The target is a DUF600 family protein from Actinomycetes, possibly a single domain of it.

Target sequence: MARSAPSGWAEAELKITGAGPMSGTTLLATTPDGVTDRKIGIDHDGQDAADQLRKEMYQHGKGTWYNASITLTHTGKLTANFDYDTPPFDGDADPDLLLEDQQLFPRDPEHLPAWHPARRQS

The starting design is an 83-residue minibinder: MKKLSKEEMEQLEKRKYILNILQDLFENYMSLVKEKLKKIFEEKGEPDEEDYEELIELAEEFIKEVHVEMLKAMIEIARELKQ

Here is the predicted structure of the unmutated complex.
Amino acid sequence: MARSAPSGWAEAELKITGAGPMSGTTLLATTPDGVTDRKIGIDHDGQDAADQLRKEMYQHGKGTWYNASITLTHTGKLTANFDYDTPPFDGDADPDLLLEDQQLFPRDPEHLPAWHPARRQS
Amino acid sequence: MKKLSKEEMEQLEKRKYILNILQDLFENYMSLVKEKLKKIFEEKGEPDEEDYEELIELAEEFIKEVHVEMLKAMIEIARELKQ
Repeated sequence: MARSAPSGWAEAELKITGAGPMSGTTLLATTPDGVTDRKIGIDHDGQDAADQLRKEMYQHGKGTWYNASITLTHTGKLTANFDYDTPPFDGDADPDLLLEDQQLFPRDPEHLPAWHPARRQS
Repeated sequence: MKKLSKEEMEQLEKRKYILNILQDLFENYMSLVKEKLKKIFEEKGEPDEEDYEELIELAEEFIKEVHVEMLKAMIEIARELKQ
């Protein structure tokens, strides 16, 4: 495989996490040896696009994903993963935010994760 | 070969459009890098510290632009799947 021009990065990963109307993004580029990470600022246009993607991927009864990853390699390969089951914000989301997510993007009970506050019964 | 339906032709054209945007971003990035390297070697013979920082900034802008355009493309795909 022919090598492209030298670069200071091996891959760049955009991580998106969200619940309700709130989302967060982190874009990190790593060096080929995996030692150095550079945080790349994503502007308001990129943040707005991340928010919109989560909303647009809503499926009736299934909700939308909580976490996503879009990875670009230095060879130009793009991959995307959407995670519907892992808690958003590394598990630090306020329960009211998670309940708001269920109101905005309802999931049927069989699609609601076990950790979700909407499954808590009094 | 069977003809593609109108819907299949529209999907094919949208995929081509998205791929062209990504290809244009990559080609522009490579062009900027090549032109900068050419100037460095013609004017100085080798890169200095500021030149390396400028090359890093070009890479970071390219990375950001590709991710933003990919998000936008996925939004369009998601909208079409709902129709």

The site lies between a target helix and the neighboring strands. The helix presents Ala49, Ala50, Leu53 and the acidic Glu56, while the strands supply a hydrophobic surface of Ala12, Leu14, Leu27, Ile70, Leu72 and Leu78, with Trp9, Arg38 and Ile40 nearby. The binder lays its second helix along this site.

All structures and binding effects described here are computed, not measured. Each round mutates the working design, meaning the best so far, and is compared with it.

## Round 1: Tyr29 to Glu, Lys82 to Gln

The predicted effect of Tyr29 to Glu with Lys82 to Gln on binding is strongly negative. Position 29, in the binder's first helix, has no steady target contact before or after. At the end of the second helix, Gln82 keeps the lysine's hydrogen bond to the target's Glu56 backbone and adds one to the Tyr58 backbone, but stops packing against Glu56. Both mutations make the binder more negative, which may suit this acidic site poorly, though neither is tested alone.

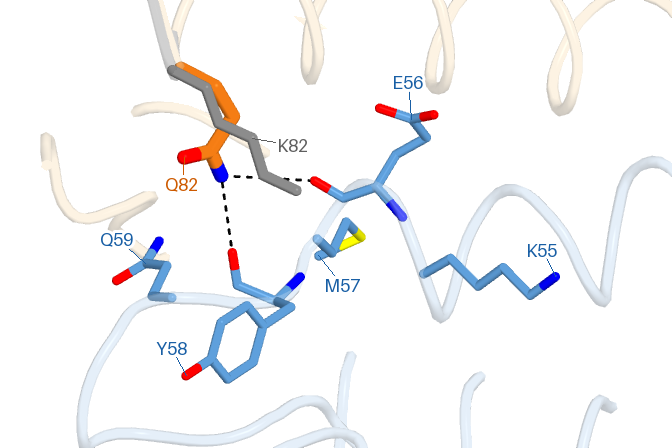
Lys82 to Gln near target Glu56 and Tyr58, with the old side chain gray, the new one orange and target residues blue. Throughout, dashed lines are the polar contacts of just the one model drawn; the description keeps to bonds found in a majority of the models.

## Round 2: Glu7 to Arg, Ile56 to Gln

It would seem that Glu7 to Arg with Ile56 to Gln leaves predicted affinity higher. Position 7 makes no steady contact either way. In the second helix, Ile56 only packs against the target's Arg38, whereas Gln56 also hydrogen bonds to it, as an amide can with a guanidinium group. The first helix engages too, with Phe26 on target Thr75 and Gly76 and Tyr29 hydrogen bonded to Trp9, although the binder's Glu60 loses its salt bridge to Arg38. Credit belongs to the pair, and both are carried forward.

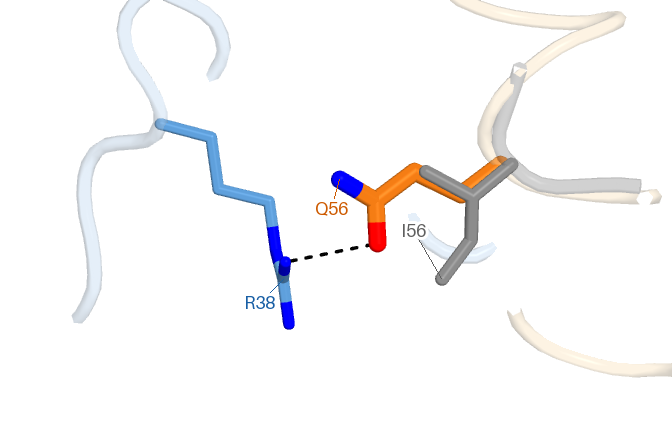
Ile56 to Gln beside target Arg38.

## Round 3: Gln11 to Glu, Leu22 to Gly

The variant carrying Gln11 to Glu and Leu22 to Gly is predicted to be a weaker binder. Position 11 stays clear of the target, and position 22 only grazes its Leu78 in either form. The contacts explain little, but glycine is a poor helix former and may unsettle the first helix.

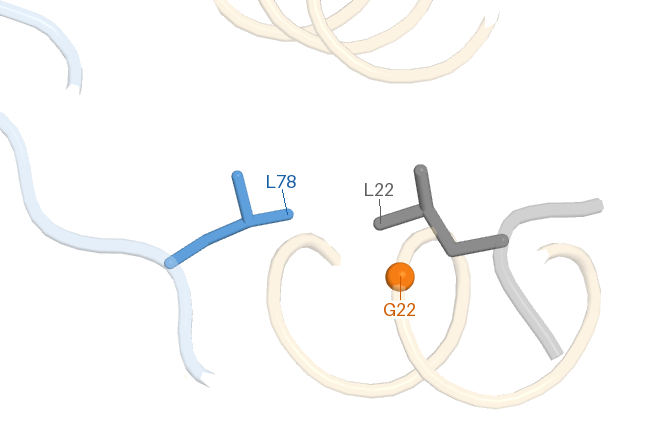
Leu22 to Gly near target Leu78.

## Round 4: Arg79 to Lys

Changing Arg79 to Lys keeps the binder's modelled grip about as it was. Late in the second helix, Arg79 packs against the target's Glu56 and forms a salt bridge with it. Lysine retains only the packing, so the bridge seems dispensable. The working design keeps Arg79.

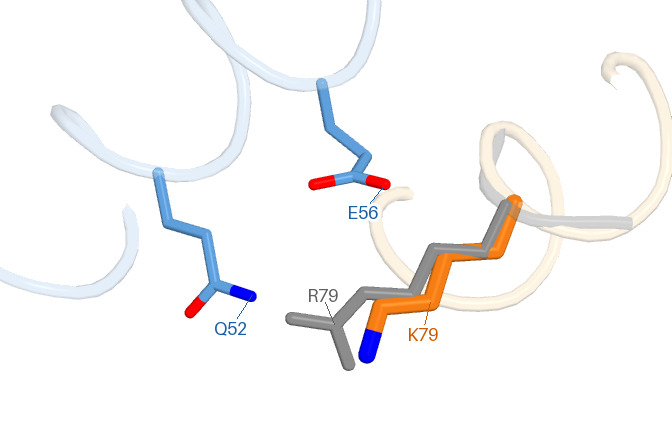
Arg79 to Lys beside target Gln52 and Glu56.

## Round 5: Ile18 to Leu, His67 to Phe

With Ile18 to Leu and His67 to Phe, the binder is predicted to bind less tightly. Position 18 has no steady contact in either form. His67, midway along the second helix, sits among the target's Ala12, Leu14, Leu27, Ile70 and Leu72 and hydrogen bonds to the Ile70 backbone. Phenylalanine packs against the same residues, but its ring cannot supply that bond.

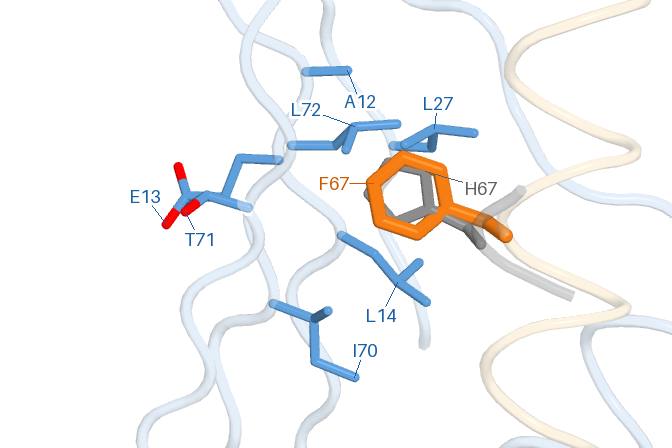
His67 to Phe among target Ala12, Leu14, Leu27, Ile70 and Leu72.

## Round 6: His67 to Phe

Following His67 to Phe alone, the modelled complex is less stable, so this mutation is enough to cause a loss. The ring again keeps its packing without the backbone bond, and the binder's Phe26 and Tyr29 lose their target contacts. New salt bridges from Glu53 and Glu60 to the target's Arg38 do not compensate. The likely lesson is that a hydrophobic pocket can still need a polar partner for the backbone lining it.

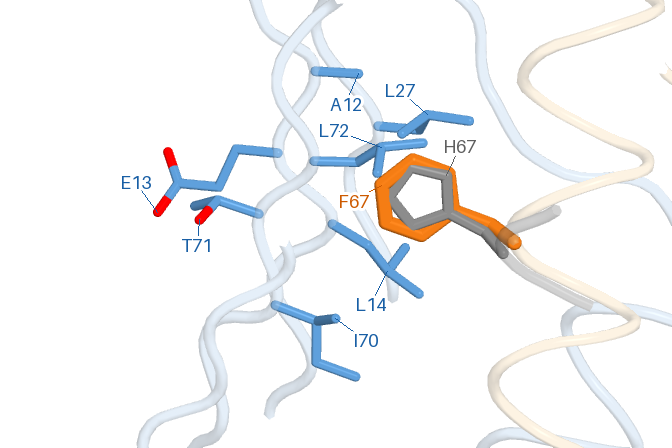
His67 to Phe beside target Ile70 and the surrounding strand residues.

## Round 7: Leu37 to Val

The computed effect of Leu37 to Val is roughly neutral. This first-helix leucine only brushes the target's Pro6, and the shorter valine makes no steady contact. So marginal a touch apparently contributes little, and the mutation is not kept.

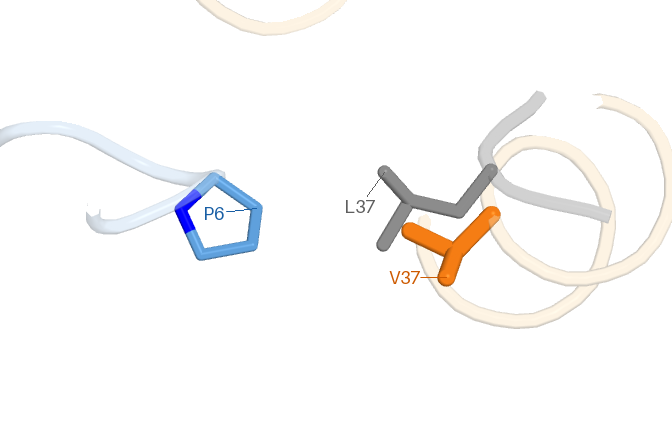
Leu37 to Val near target Pro6.

## Round 8: Gln11 to Glu, His67 to Phe

Gln11 to Glu together with His67 to Phe lowers predicted affinity. Glu11, like the glutamine, has no steady target contact. Phe67 extends its packing to the target's Glu13 but lacks the bond to Ile70, and the result resembles that of Phe67 alone.

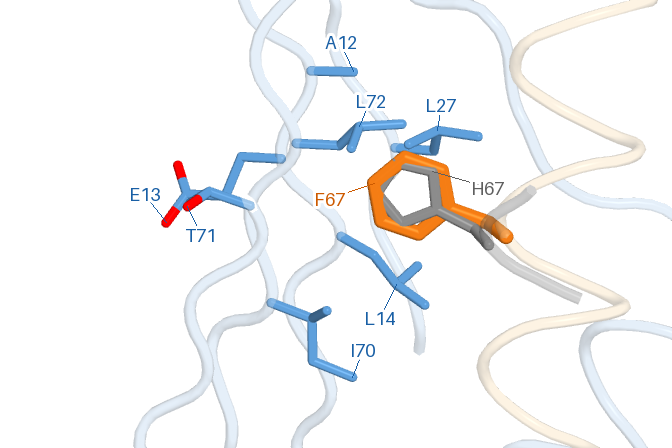
His67 to Phe near target Glu13, Leu14 and Ile70.

## Round 9: His67 to Gln

As a variant of the working design, His67 to Gln is expected to be a much weaker binder. Glutamine can hydrogen bond in principle, yet here it makes no bond to the target's Ile70 and packs only on Leu27. Polarity alone is evidently insufficient. Histidine's flat ring probably both fills the pocket and holds a polar nitrogen in the proper place.

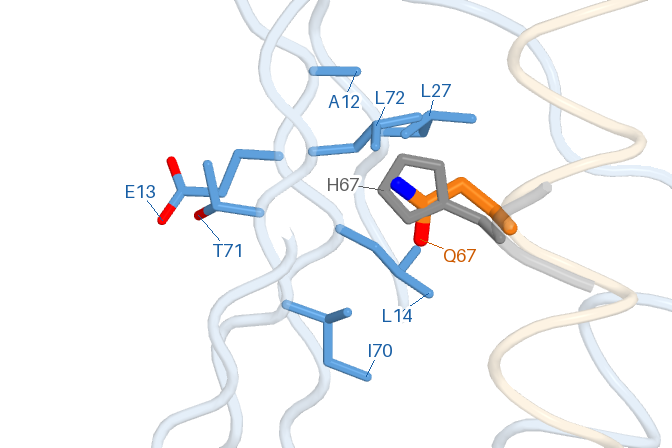
His67 to Gln among target Leu14, Leu27 and Ile70.

## Round 10: His67 to Arg, Met74 to Ala

The binder is altered by His67 to Arg and Met74 to Ala, and its predicted grip loosens greatly. No reliable bound arrangement emerges, so the new contacts cannot be read. Arginine would bring a long, charged side chain to a largely nonpolar pocket, while alanine would give up the methionine's packing on target Leu53, Ile70 and Phe82. Either could contribute.

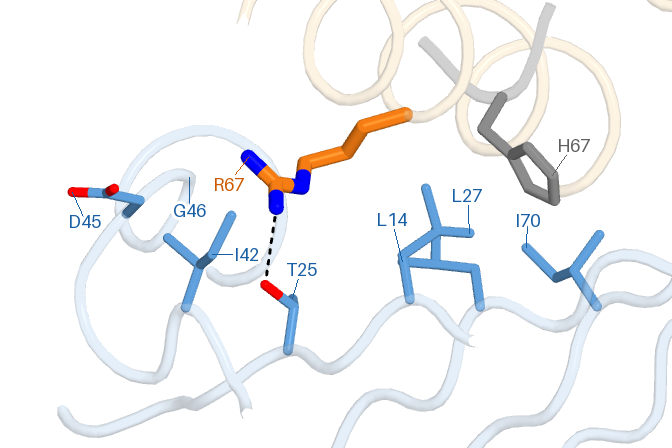
His67 to Arg near target Leu14, Leu27, Asp45 and Ile70.

## Round 11: Val66 to Thr

With Val66 to Thr, the binder appears in the model to bind more tightly. Valine packs on the target's Leu72 and Leu78, whereas threonine, similar in shape but bearing a hydroxyl, touches only Leu72. Next door, His67 regains a hydrogen bond to the target's Ala12 backbone that the starting design had. The binder's Val68 also returns to Gly46, and Glu60 to its salt bridge with Arg38, although Met74 leaves target Phe82. Since threonine itself adds no contact, the benefit may come from a subtle reseating of the helix. Thr66 joins the working design.

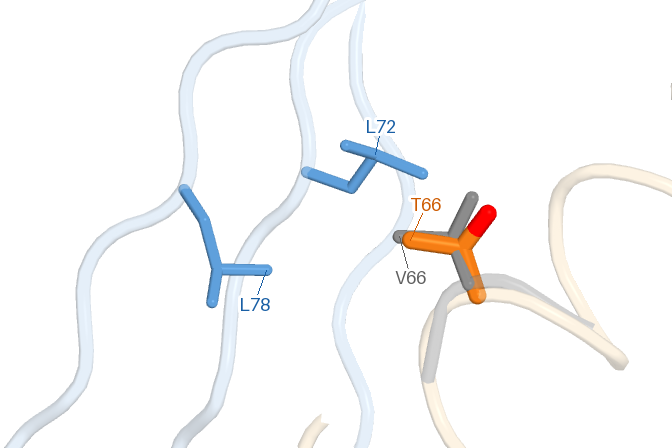
Val66 to Thr beside target Leu72 and Leu78.

## Round 12: Ala78 to Lys

Following Ala78 to Lys, the complex is predicted to be far less stable. The binder's alanine lies against the target's Glu56, but lysine packs on Met57 instead and forms no salt bridge. The binder shifts, losing the hydrogen bonds from His67 to Ala12 and from Tyr29 to Trp9. There is probably too little room for a long side chain, however attractive the nearby charge.

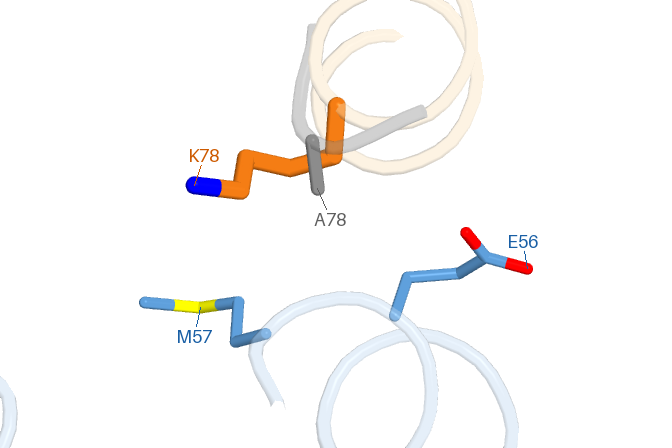
Ala78 to Lys beside target Glu56 and Met57.

## Round 13: Arg79 to Gln

The effect of Arg79 to Gln on predicted binding is about neutral. Glutamine still packs against the target's Glu56 and replaces the salt bridge with a hydrogen bond, suggesting that positive charge is optional here. Arg79 stays.

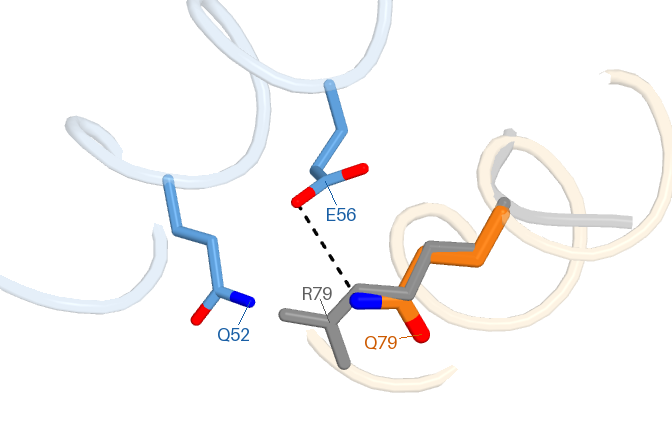
Arg79 to Gln beside target Gln52 and Glu56.

## Round 14: Phe26 to Gln, His67 to Phe

It would seem that Phe26 to Gln with His67 to Phe leaves computed affinity lower. Gln26 trades packing on the target's Thr75 and Gly76 for a hydrogen bond to the backbone of His74, in the same loop. Phe67 adds contact with Thr71 but forfeits the backbone bonds to Ala12 and Ile70. Because Phe67 is already unfavorable alone, the part played by Gln26 is unclear.

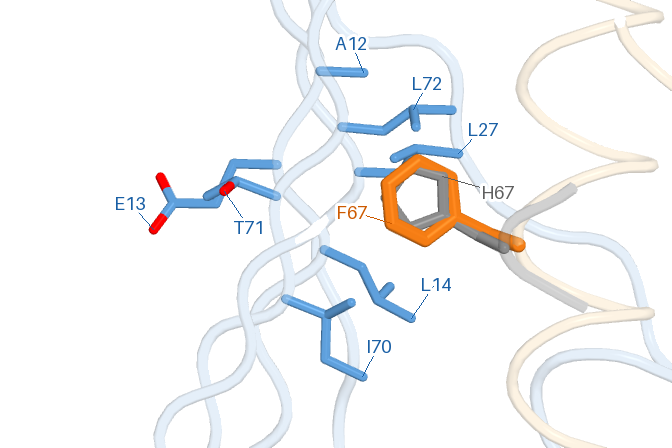
His67 to Phe near target Ala12, Ile70 and Thr71.

## Round 15: Ile18 to Leu, His67 to Phe

On the working design that now includes Thr66, Ile18 to Leu with His67 to Phe gives a much weaker predicted binder. Position 18 remains out of contact, Phe67 packs without backbone bonds, and the binder's Phe26 and Tyr29 disengage. The penalty exceeds that in round 5, perhaps because histidine now has the bond to target Ala12 to lose as well, though round 14 loses it at less cost.

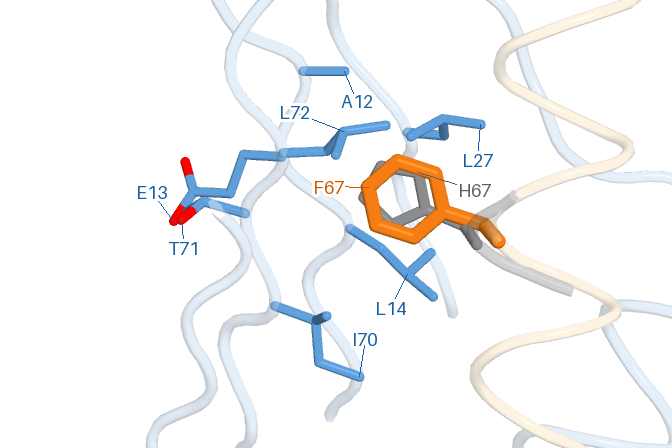
His67 to Phe among target Ala12, Leu27, Ile70 and Leu72.

## Round 16: Arg79 to His

Replacing Arg79 with His leaves the modelled grip essentially unchanged. Like glutamine, histidine packs on the target's Glu56 and hydrogen bonds to it. This position seems to accept quite different polar side chains, and the working design stays as it is.

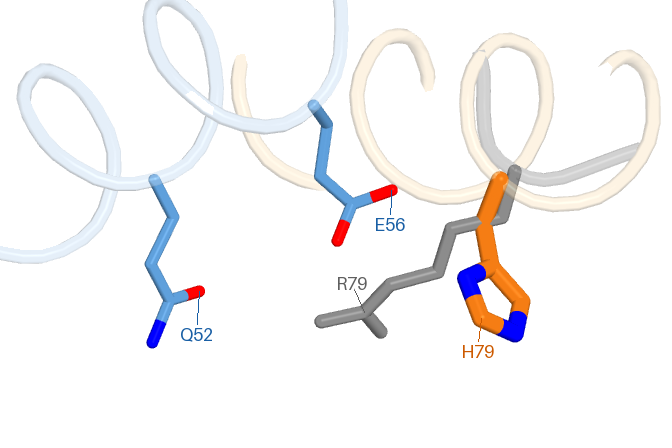
Arg79 to His beside target Gln52 and Glu56.

## Round 17: Leu55 to Phe

With Leu55 to Phe, the binder is expected to bind about as tightly. The larger ring, early in the second helix, turns a glancing touch on the target's Pro6 into real packing. Meanwhile His67 loses its bond to Ala12 and Val68 its contact with Ile42, which may offset any gain. The mutation is not adopted.

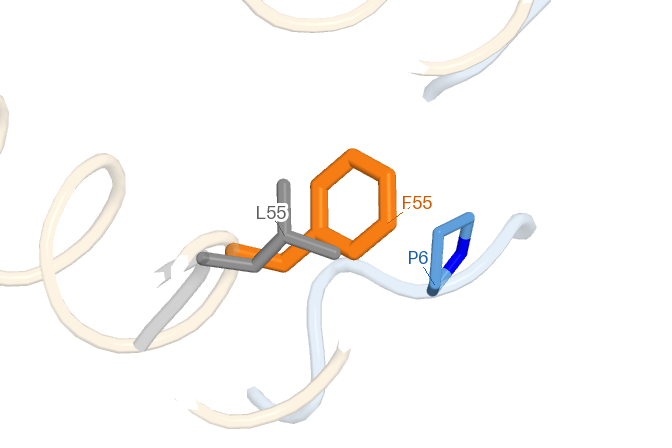
Leu55 to Phe beside target Pro6.

## Round 18: Glu60 to Ala

Following Glu60 to Ala, the computed complex is about equally stable. Alanine still packs on the target's Ile40 but cannot form the salt bridge to Arg38. That pairing may be worth little in competition with water, or a new bridge from the binder's Lys82 to target Glu56 may make up for it. Glu60 is retained.

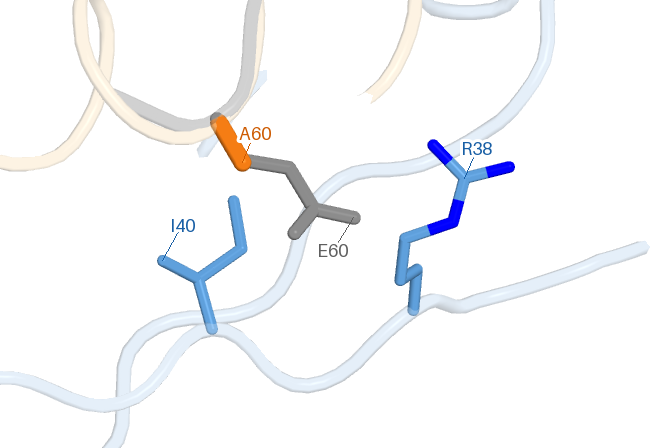
Glu60 to Ala beside target Arg38 and Ile40.

## What the target wants

The best design is that of round 11, combining Glu7 to Arg, Ile56 to Gln and Val66 to Thr. It is predicted to bind better than the start, with a confidently modelled interface.

Final sequence: MKKLSKREMEQLEKRKYILNILQDLFENYMSLVKEKLKKIFEEKGEPDEEDYEELQELAEEFIKETHVEMLKAMIEIARELKQ

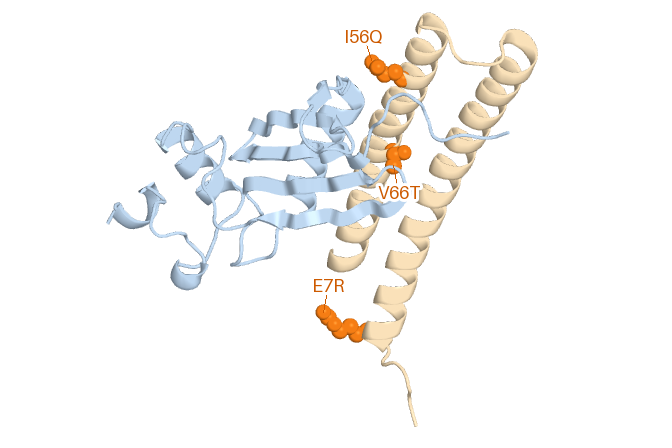
The final complex, with the target pale blue, the binder pale orange and the side chains that differ from the start as orange spheres.

The predictions favor a second helix anchored by His67, whose ring packs into the strand pocket and hydrogen bonds to the target's Ala12 and Ile70 backbones. Around it, the binder's Phe62, Ile63, Val68, Met70, Leu71, Met74 and Ile75 cover the hydrophobic surface from target Trp9 to Leu53, though none is tested singly. From the first helix, Phe26 rests on the target's Thr75 and Gly76, and Tyr29 bonds to Trp9.

Threonine is preferred to valine at binder position 66, and position 78 is best kept small. Gln56 against target Arg38 is favored in combination with Arg7, although only its packing persists in the final model. The edges are more forgiving: position 79 accepts Arg, Lys, Gln or His, position 60 does without its charge, and adding or trimming contact with target Pro6 changes little.

The predictions argue against replacing His67, whether with a nonpolar ring or a flexible polar chain, and against lysine at position 78. Gly22, Ala74, Glu29 and Gln82 also deserve caution, though each is seen only alongside another mutation.